Client: The target is a BMC domain-containing protein from the Terrabacteria group.

Its sequence is: MKPQQHALGMIETKGVAGLVAAADAAAKTADVRVTLYEKADAGLVTIYVLGEVAAVKASVDAGGEAARQVGQLLATHVIPRPDASLWNMLEKLMPPE

The starting minibinder is: MTIEEVEERLKEIIKEYEEKGGSESKISREELEKSAKLILELAKNGMPDDLIIAAIEILRRLV

Predicted structure:
Amino acid sequence: MKPQQHALGMIETKGVAGLVAAADAAAKTADVRVTLYEKADAGLVTIYVLGEVAAVKASVDAGGEAARQVGQLLATHVIPRPDASLWNMLEKLMPPE
Amino acid sequence: MTIEEVEERLKEIIKEYEEKGGSESKISREELEKSAKLILELAKNGMPDDLIIAAIEILRRLV
């Protein structure tokens, strides 16, 4: 995955139901890579969405709406051009293929 | 992962929750059932396998 061509999207939910609804909708809406993260304290979960900025925006919008309808959407964010240091951290969050 | 495997994994998680009577669980019974039902429904509708597996693992850790 090449850093400068990708945006980062984030969808934060309370609870697993919202998480899975958001992840499914995001993955089906556009050509993006989706990964899930659960904080150690549980109940706060985040979806990371990677891809071209337009694809990420579409996926985050769709995922956020799905999460809102099923559970509790806490926040959405899109970073269109994450800094190079952020890309290094993102590689550690993405599971190996 | 087949739909049957997804359903079996989810039933095992619910059974574990019931055997503990919800003791030490980080998730309510209502949220567990809602989440399990949704994971199965989405798996039937083409949710990617890696996301299904990740969702099941997160759910299991909350039980």
């Amino acid at each position: 995955m090449k850093p400068q061509q990708h945006a980062l999207g984030m969808i934060e939910t309370k609870g697993v139901a919202g998480l899975v609804a958001a992840a499914d909708a995001a993955a089906k809406t556009a050509d993006v890579r989706v990964t899930l993260y659960e904080k150690a304290d549980a109940g706060l979960v985040t979806i990371y969405v990677l891809g071209e900025v337009a694809a990420v925006k579409a996926s985050v919008d769709a995922g956020g709406e799905a999460a809102r309808q099923v559970g509790q959407l806490l926040a959405t964010h899109v970073i269109p051009r994450p800094d190079a240091s952020l890309w290094n951290m993102l590689e550690k969050l993405m599971p190996p293929e | 992962m087949t739909i049957e495997e997804v359903e079996e994994r989810l039933k095992e998680i619910i059974k574990e929750y019931e055997e503990k009577g919800g003791s030490e669980s980080k998730i309510s019974r209502e949220e567990l059932e809602k989440s399990a039902k949704l994971i199965l429904e989405l798996a039937k509708n083409g949710m990617p396998d890696d996301l299904i597996i990740a969702a099941i693992e997160i759910l299991r850790r909350l039980v």

Consultant: Every structure and binding outcome we discuss is a computed prediction, not a laboratory measurement.

Client: Where does a candidate with binder substitutions K26→E/N45→Q stand relative to the starting design?

Consultant: Behind it in predicted binding, so the start remains the baseline. Loop position 26 goes from brushing target A40 to brushing A42 and G43. On helix 2, N45 hydrogen-bonds through its backbone to target K28, and glutamine also bonds to that lysine. These small shifts don't reveal which substitution is responsible.

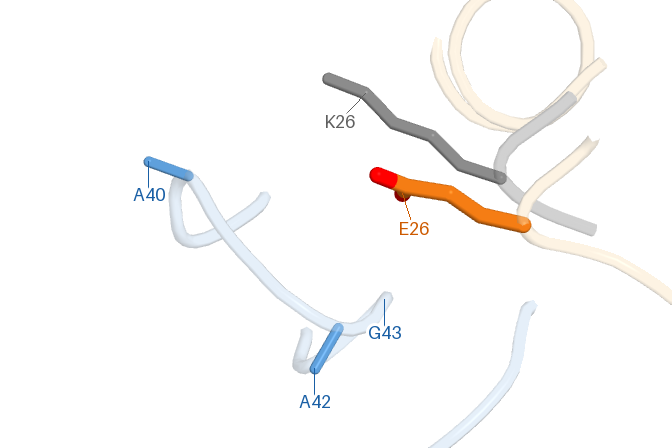
Binder K26→E near target A40, A42 and G43, with the old side chain gray, the new one orange and target residues blue. Only one of the repeated predictions is pictured each time, with dashes for its possible hydrogen bonds; the description keeps to bonds found in a majority of the models.

Client: Does E31→P weaken or strengthen the association?

Consultant: It greatly weakens the predicted association. E31, on helix 2, lightly touches target G15, V16 and A17; with proline, the binder has no reliable placement. Proline removes both the carboxylate and a backbone NH, so lost polar contact or helix distortion could be the cause.

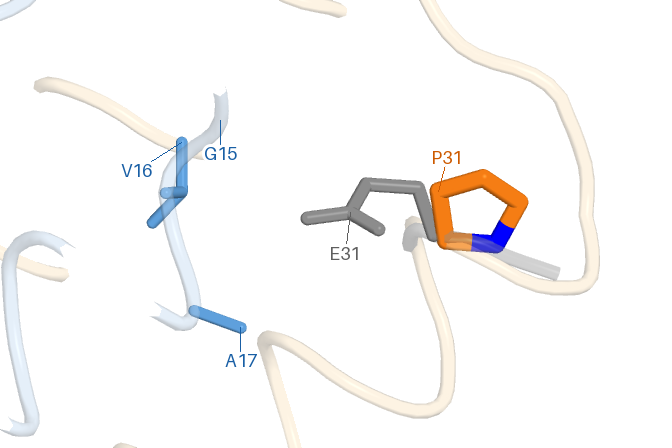
Binder E31→P, laid onto the earlier design's pose, beside target G15, V16 and A17.

Client: Imagine a candidate differing from the baseline only by P48→K. How would its affinity compare?

Consultant: Its predicted affinity is higher, and it becomes the baseline. The loop proline grazes target A27, while lysine makes no consistent contact, so contacts don't explain the gain. Perhaps a more flexible loop helps the neighboring helices settle.

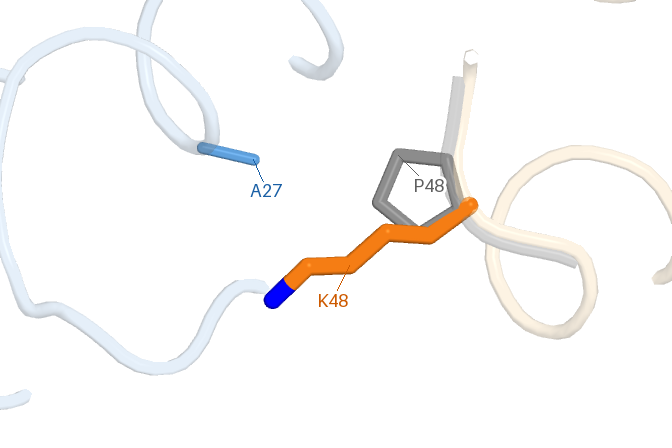
Binder P48→K near target A27.

Client: Does L38→E push affinity up or down?

Consultant: Sharply down, in the prediction. Binder L38, on helix 2, rests against target A17 and A21, and the glutamate candidate cannot be placed with confidence. Those alanines offer nothing to offset a charge, so burying a carboxylate there is probably costly.

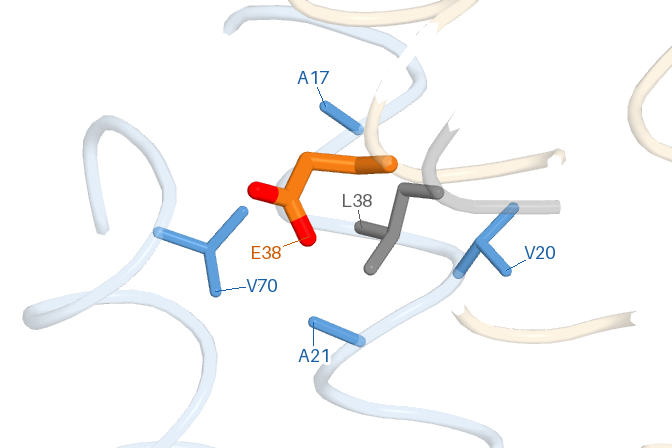
Binder L38→E with target A17, V20, A21 and V70.

Client: Where does R61→K stand against the baseline?

Consultant: About level in predicted binding, so R61 stays. This helix 3 arginine forms a salt bridge with target E38, which lysine hardly reaches. Binder L62 comes to lie against that glutamate, so either the new contact compensates or the bridge contributes little.

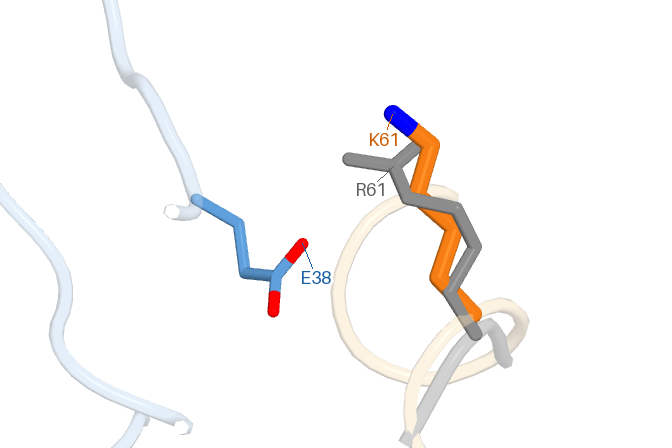
Binder R61→K beside target E38.

Client: Does K26→R/E41→V weaken or strengthen binding?

Consultant: Neither, by the prediction, and the pair is not kept. K26 only skims target A40, whereas arginine hydrogen-bonds to that residue's backbone and forms a salt bridge with target E38. Binder position 41, on helix 2, has no lasting contact either way. Added polar contacts may bring little because they replace interactions with water.

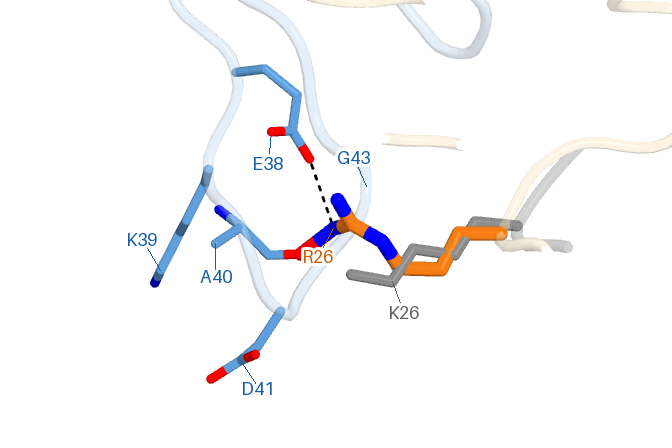
Binder K26→R with target E38, K39, A40, D41 and G43.

Client: Suppose the only change is S35→Y. How would affinity compare?

Consultant: It is predicted to be far lower. S35, on helix 2, sits against target V16 and hydrogen-bonds to the backbone of A17. With tyrosine, no dependable binding arrangement emerges. The ring is probably too large for this close approach, and its hydroxyl too distant to replace serine's.

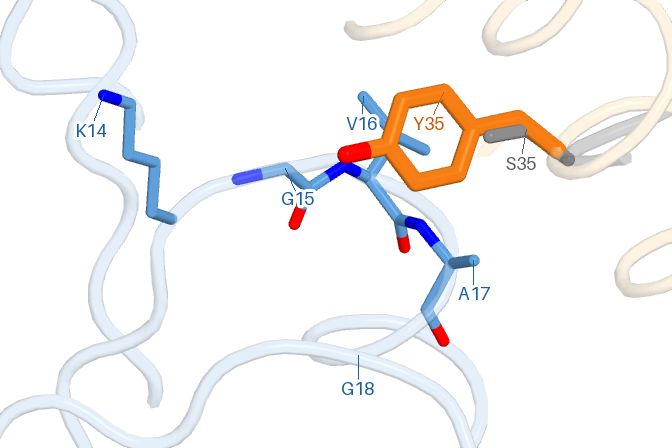
Binder S35→Y, laid onto the earlier design's pose, with target K14 through G18.

Client: Which way does E31→N/I58→R move affinity?

Consultant: Far down, as computed. In the current baseline, E31 hydrogen-bonds to the backbone of target V16 and A17, and I58, on helix 3, lies against target L36 and E38. The candidate's placement is uncertain. Removing the charge at 31 or introducing one at 58 could each be harmful; the pair doesn't separate them.

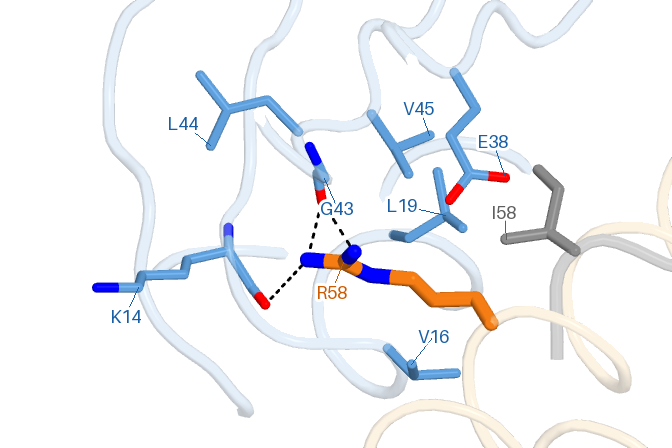
Binder I58→R among target residues including V16, L19, E38 and V45.

Client: Is I13→V ahead of the baseline or behind it?

Consultant: Level in predicted binding, and I13 is retained. Neither residue at this helix 1 position consistently meets the target, and the binder seems to tolerate losing one carbon there.

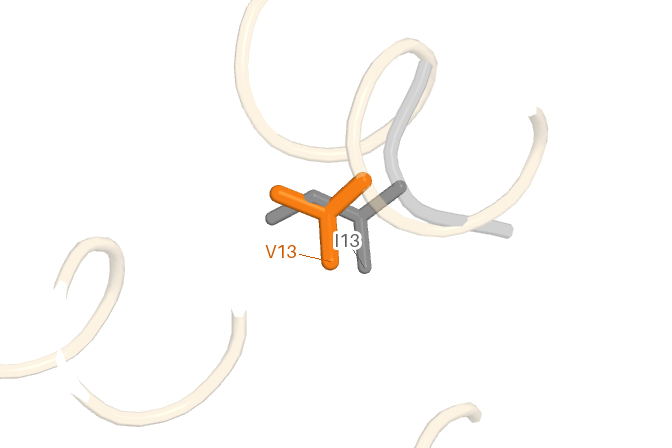
Binder I13→V, with no target residue close enough to be drawn.

Client: Does L51→F loosen or tighten the association?

Consultant: It is predicted to loosen it greatly. L51, on helix 3, nestles against target A23, V34 and L36, while phenylalanine leaves the binder's position unresolved. Both are hydrophobic, so the likely problem is fitting a broad, rigid ring into that space.

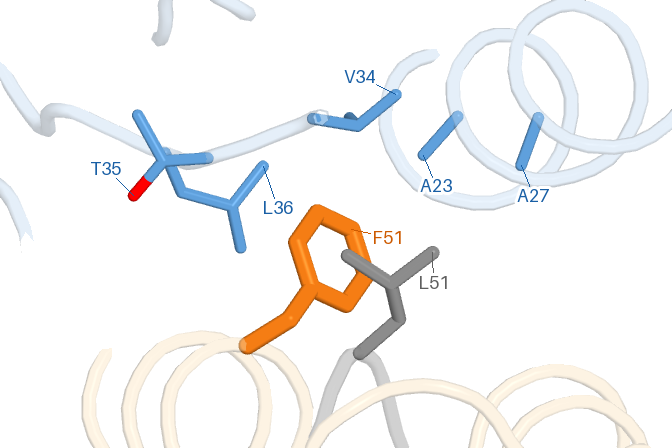
Binder L51→F with target A23, A27, V34, T35 and L36.

Client: Picture the baseline with E31→Y/L42→E. How would its affinity compare?

Consultant: Expected affinity is much lower, with no trustworthy bound structure. Tyrosine replaces the carboxylate that bonds to the backbone of target V16 and A17. L42, on helix 2, contacts target V20 and D24, so glutamate would face a hydrophobic side chain and a like charge. Either substitution might account for the loss.

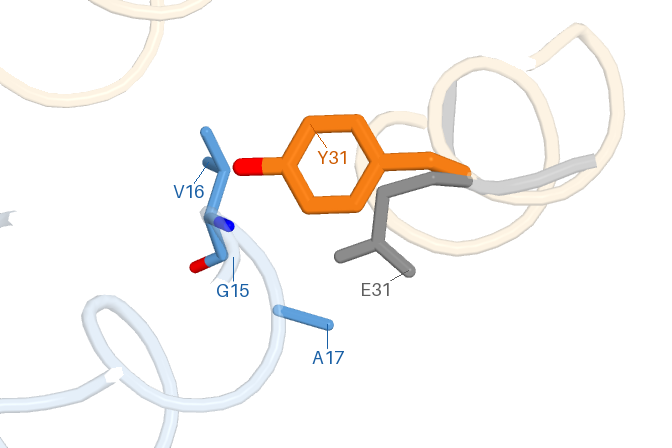
Binder E31→Y, laid onto the earlier design's pose, near target G15, V16 and A17.

Client: Does L62→E send affinity up or down?

Consultant: In neither direction, the prediction suggests, so the baseline stands. L62, at the end of helix 3, only grazes target V16 and E38. Glutamate puts a like charge near target E38, while binder I58 gains contact with target L19. The chain end may be exposed enough for water to soften the repulsion.

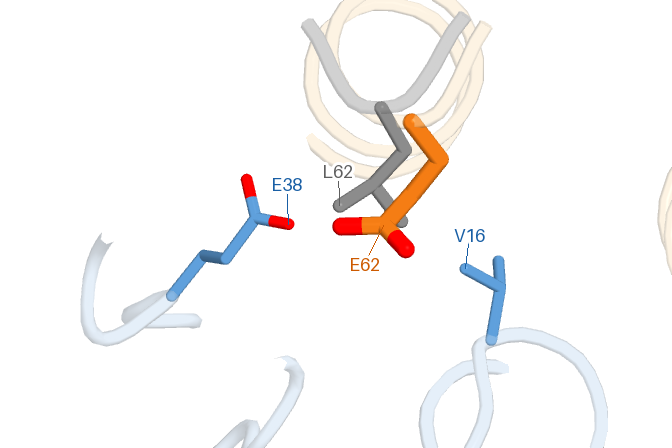
Binder L62→E near target V16 and E38.

Client: Where does L42→M/L59→N stand?

Consultant: Far behind the baseline in predicted binding. L42 meets target V20 and D24, and L59, on helix 3, covers target V16; the candidate has no convincing docked position. Methionine stays hydrophobic, making polar asparagine the likelier culprit, but neither substitution is isolated.

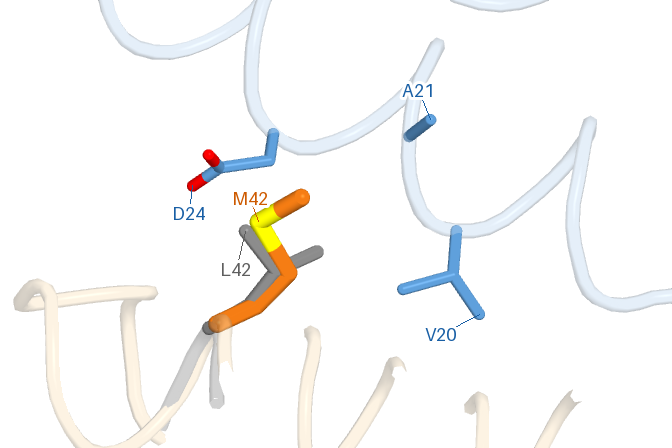
Binder L42→M with target V20, A21 and D24.

Client: Does L59→Y weaken or strengthen the association?

Consultant: It weakens the modelled association. Tyrosine still contacts target V16, but binder K34 loses target V70, binder L38 picks it up, and binder I58 reaches target L19. The larger side chain may nudge the binder into a less favorable fit.

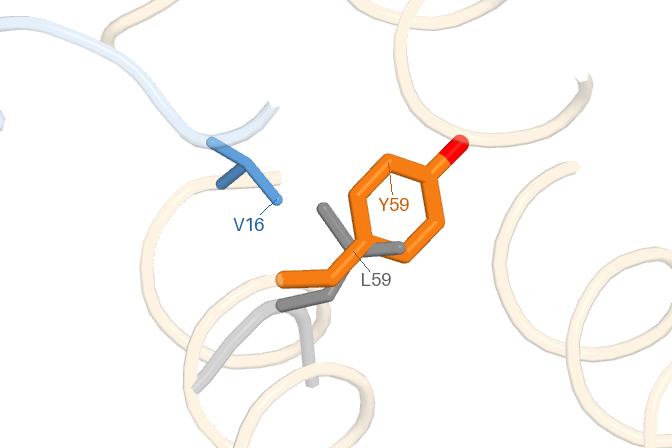
Binder L59→Y beside target V16.

Client: Imagine L38→V/L51→V on the baseline. What happens to affinity?

Consultant: It is predicted to be lower. Binder position 38 keeps target A17 and trades A21 for V70. Position 51 keeps target A23 but loses V34 and L36. Binder L42, A55 and L62 gain contacts with target A21, V20 and E38, respectively, apparently too little to make up for the shorter side chains.

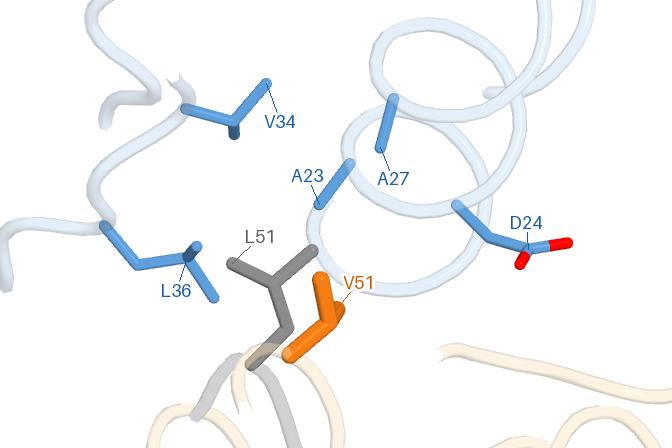
Binder L51→V with target A23, D24, A27, V34 and L36.

Client: Does E31→L push affinity up or down?

Consultant: Steeply down, according to the prediction. Leucine loses the hydrogen bonds to the backbone of target V16 and A17 and finds no stable contact. Binder S35 also loses its bond to target A17, and binder K34 its packing against target V70. Target V16 and A17 begin a helix, where backbone NH groups are exposed, so a carboxylate probably caps that helix and anchors the nearby contacts.

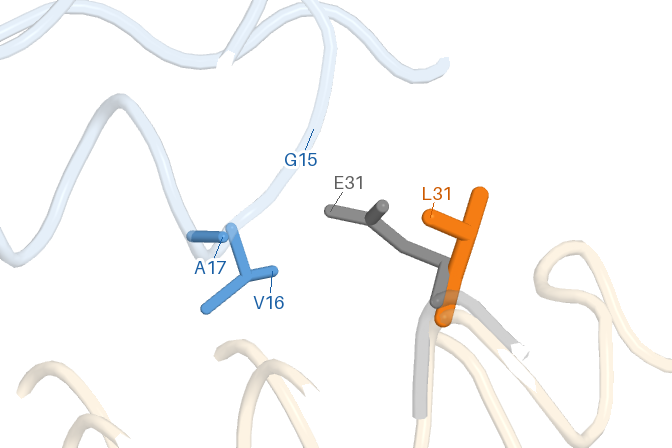
Binder E31→L near target G15, V16 and A17.

Client: Where does E31→D/I58→F stand relative to the baseline?

Consultant: Ahead in predicted binding, and it becomes the new baseline. Aspartate keeps the hydrogen bonds to the backbone of target V16 and A17, and the shorter side chain also fits against G15 and V16. Phenylalanine retains isoleucine's contacts with target L36 and E38 and extends to V16, L19, Y37 and V45, plausibly filling a mostly hydrophobic hollow.

Elsewhere, binder K26 gains a salt bridge to target E38, binder I27 meets target V16, and binder K48 bonds to the backbone of target A27. Binder L42 and M47 lose target V20, and binder L51 loses target V34. The substitutions come together, so neither earns the credit alone.

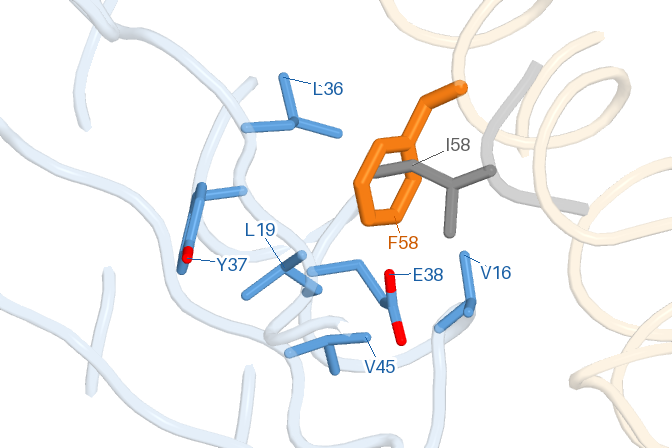
Binder I58→F with target V16, L19, L36, Y37, E38 and V45.

Client: Does S25→A/L38→V weaken or strengthen binding?

Consultant: It does neither in the prediction, so the pair is not carried forward. Loop position 25 has no regular target contact before or after. At binder position 38, valine keeps target V20 but gives up A17 and A21. Binder L42 and A55 close onto target V20, which may compensate.

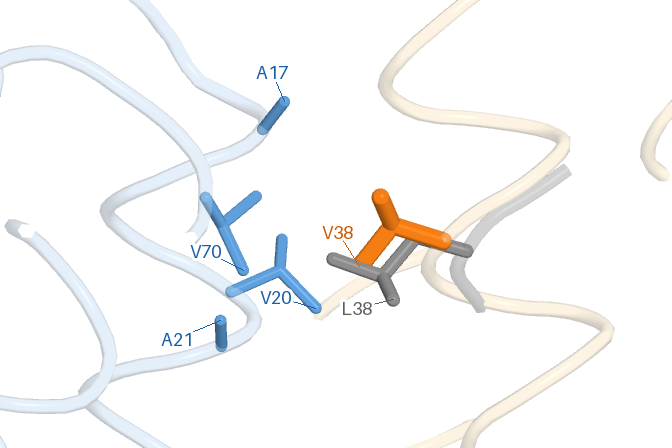
Binder L38→V with target A17, V20, A21 and V70.

Client: Which design is best overall?

Consultant: The one carrying E31→D/P48→K/I58→F. It is predicted to bind far better than the start, and its interface is modelled with confidence.

Its sequence is: MTIEEVEERLKEIIKEYEEKGGSESKISREDLEKSAKLILELAKNGMKDDLIIAAIEFLRRLV

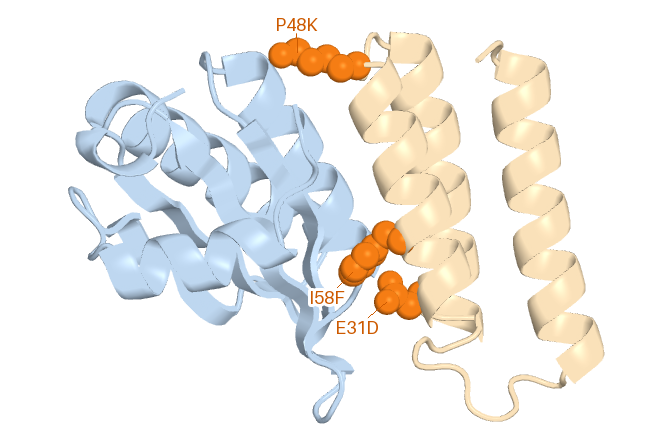
The whole final complex, with the target pale blue, the binder pale orange and the side chains that differ from the start as orange spheres.

Client: What does this target want from a binder?

Consultant: The predictions favor a close polar fit at the start of the target's V16 helix: a carboxylate at binder position 31, aspartate in the best design, and a small hydrogen-bonding serine at 35. Around that, they favor hydrophobic side chains sized to each site. Binder F58 spreads between the target's helix and strands, binder L38 and I39 cover the patch around target V20, and binder L51 meets target A23. Leucine also fares best among the residues tried at 42 and 59, although L59 has no direct contact in the final model. Binder K34, N45 and K48 add hydrogen bonds to target V70, K28 and A27, respectively.

The predictions disfavor losing the carboxylate at 31, placing rings at 35, 51 or 59, and burying charge at 38. Charge at 42 or 58 and asparagine at 59 are suspect too, though seen only in paired substitutions. Binder positions 13, 61 and 62 tolerate the changes tried, and an extra salt bridge at the edge does not necessarily improve predicted binding.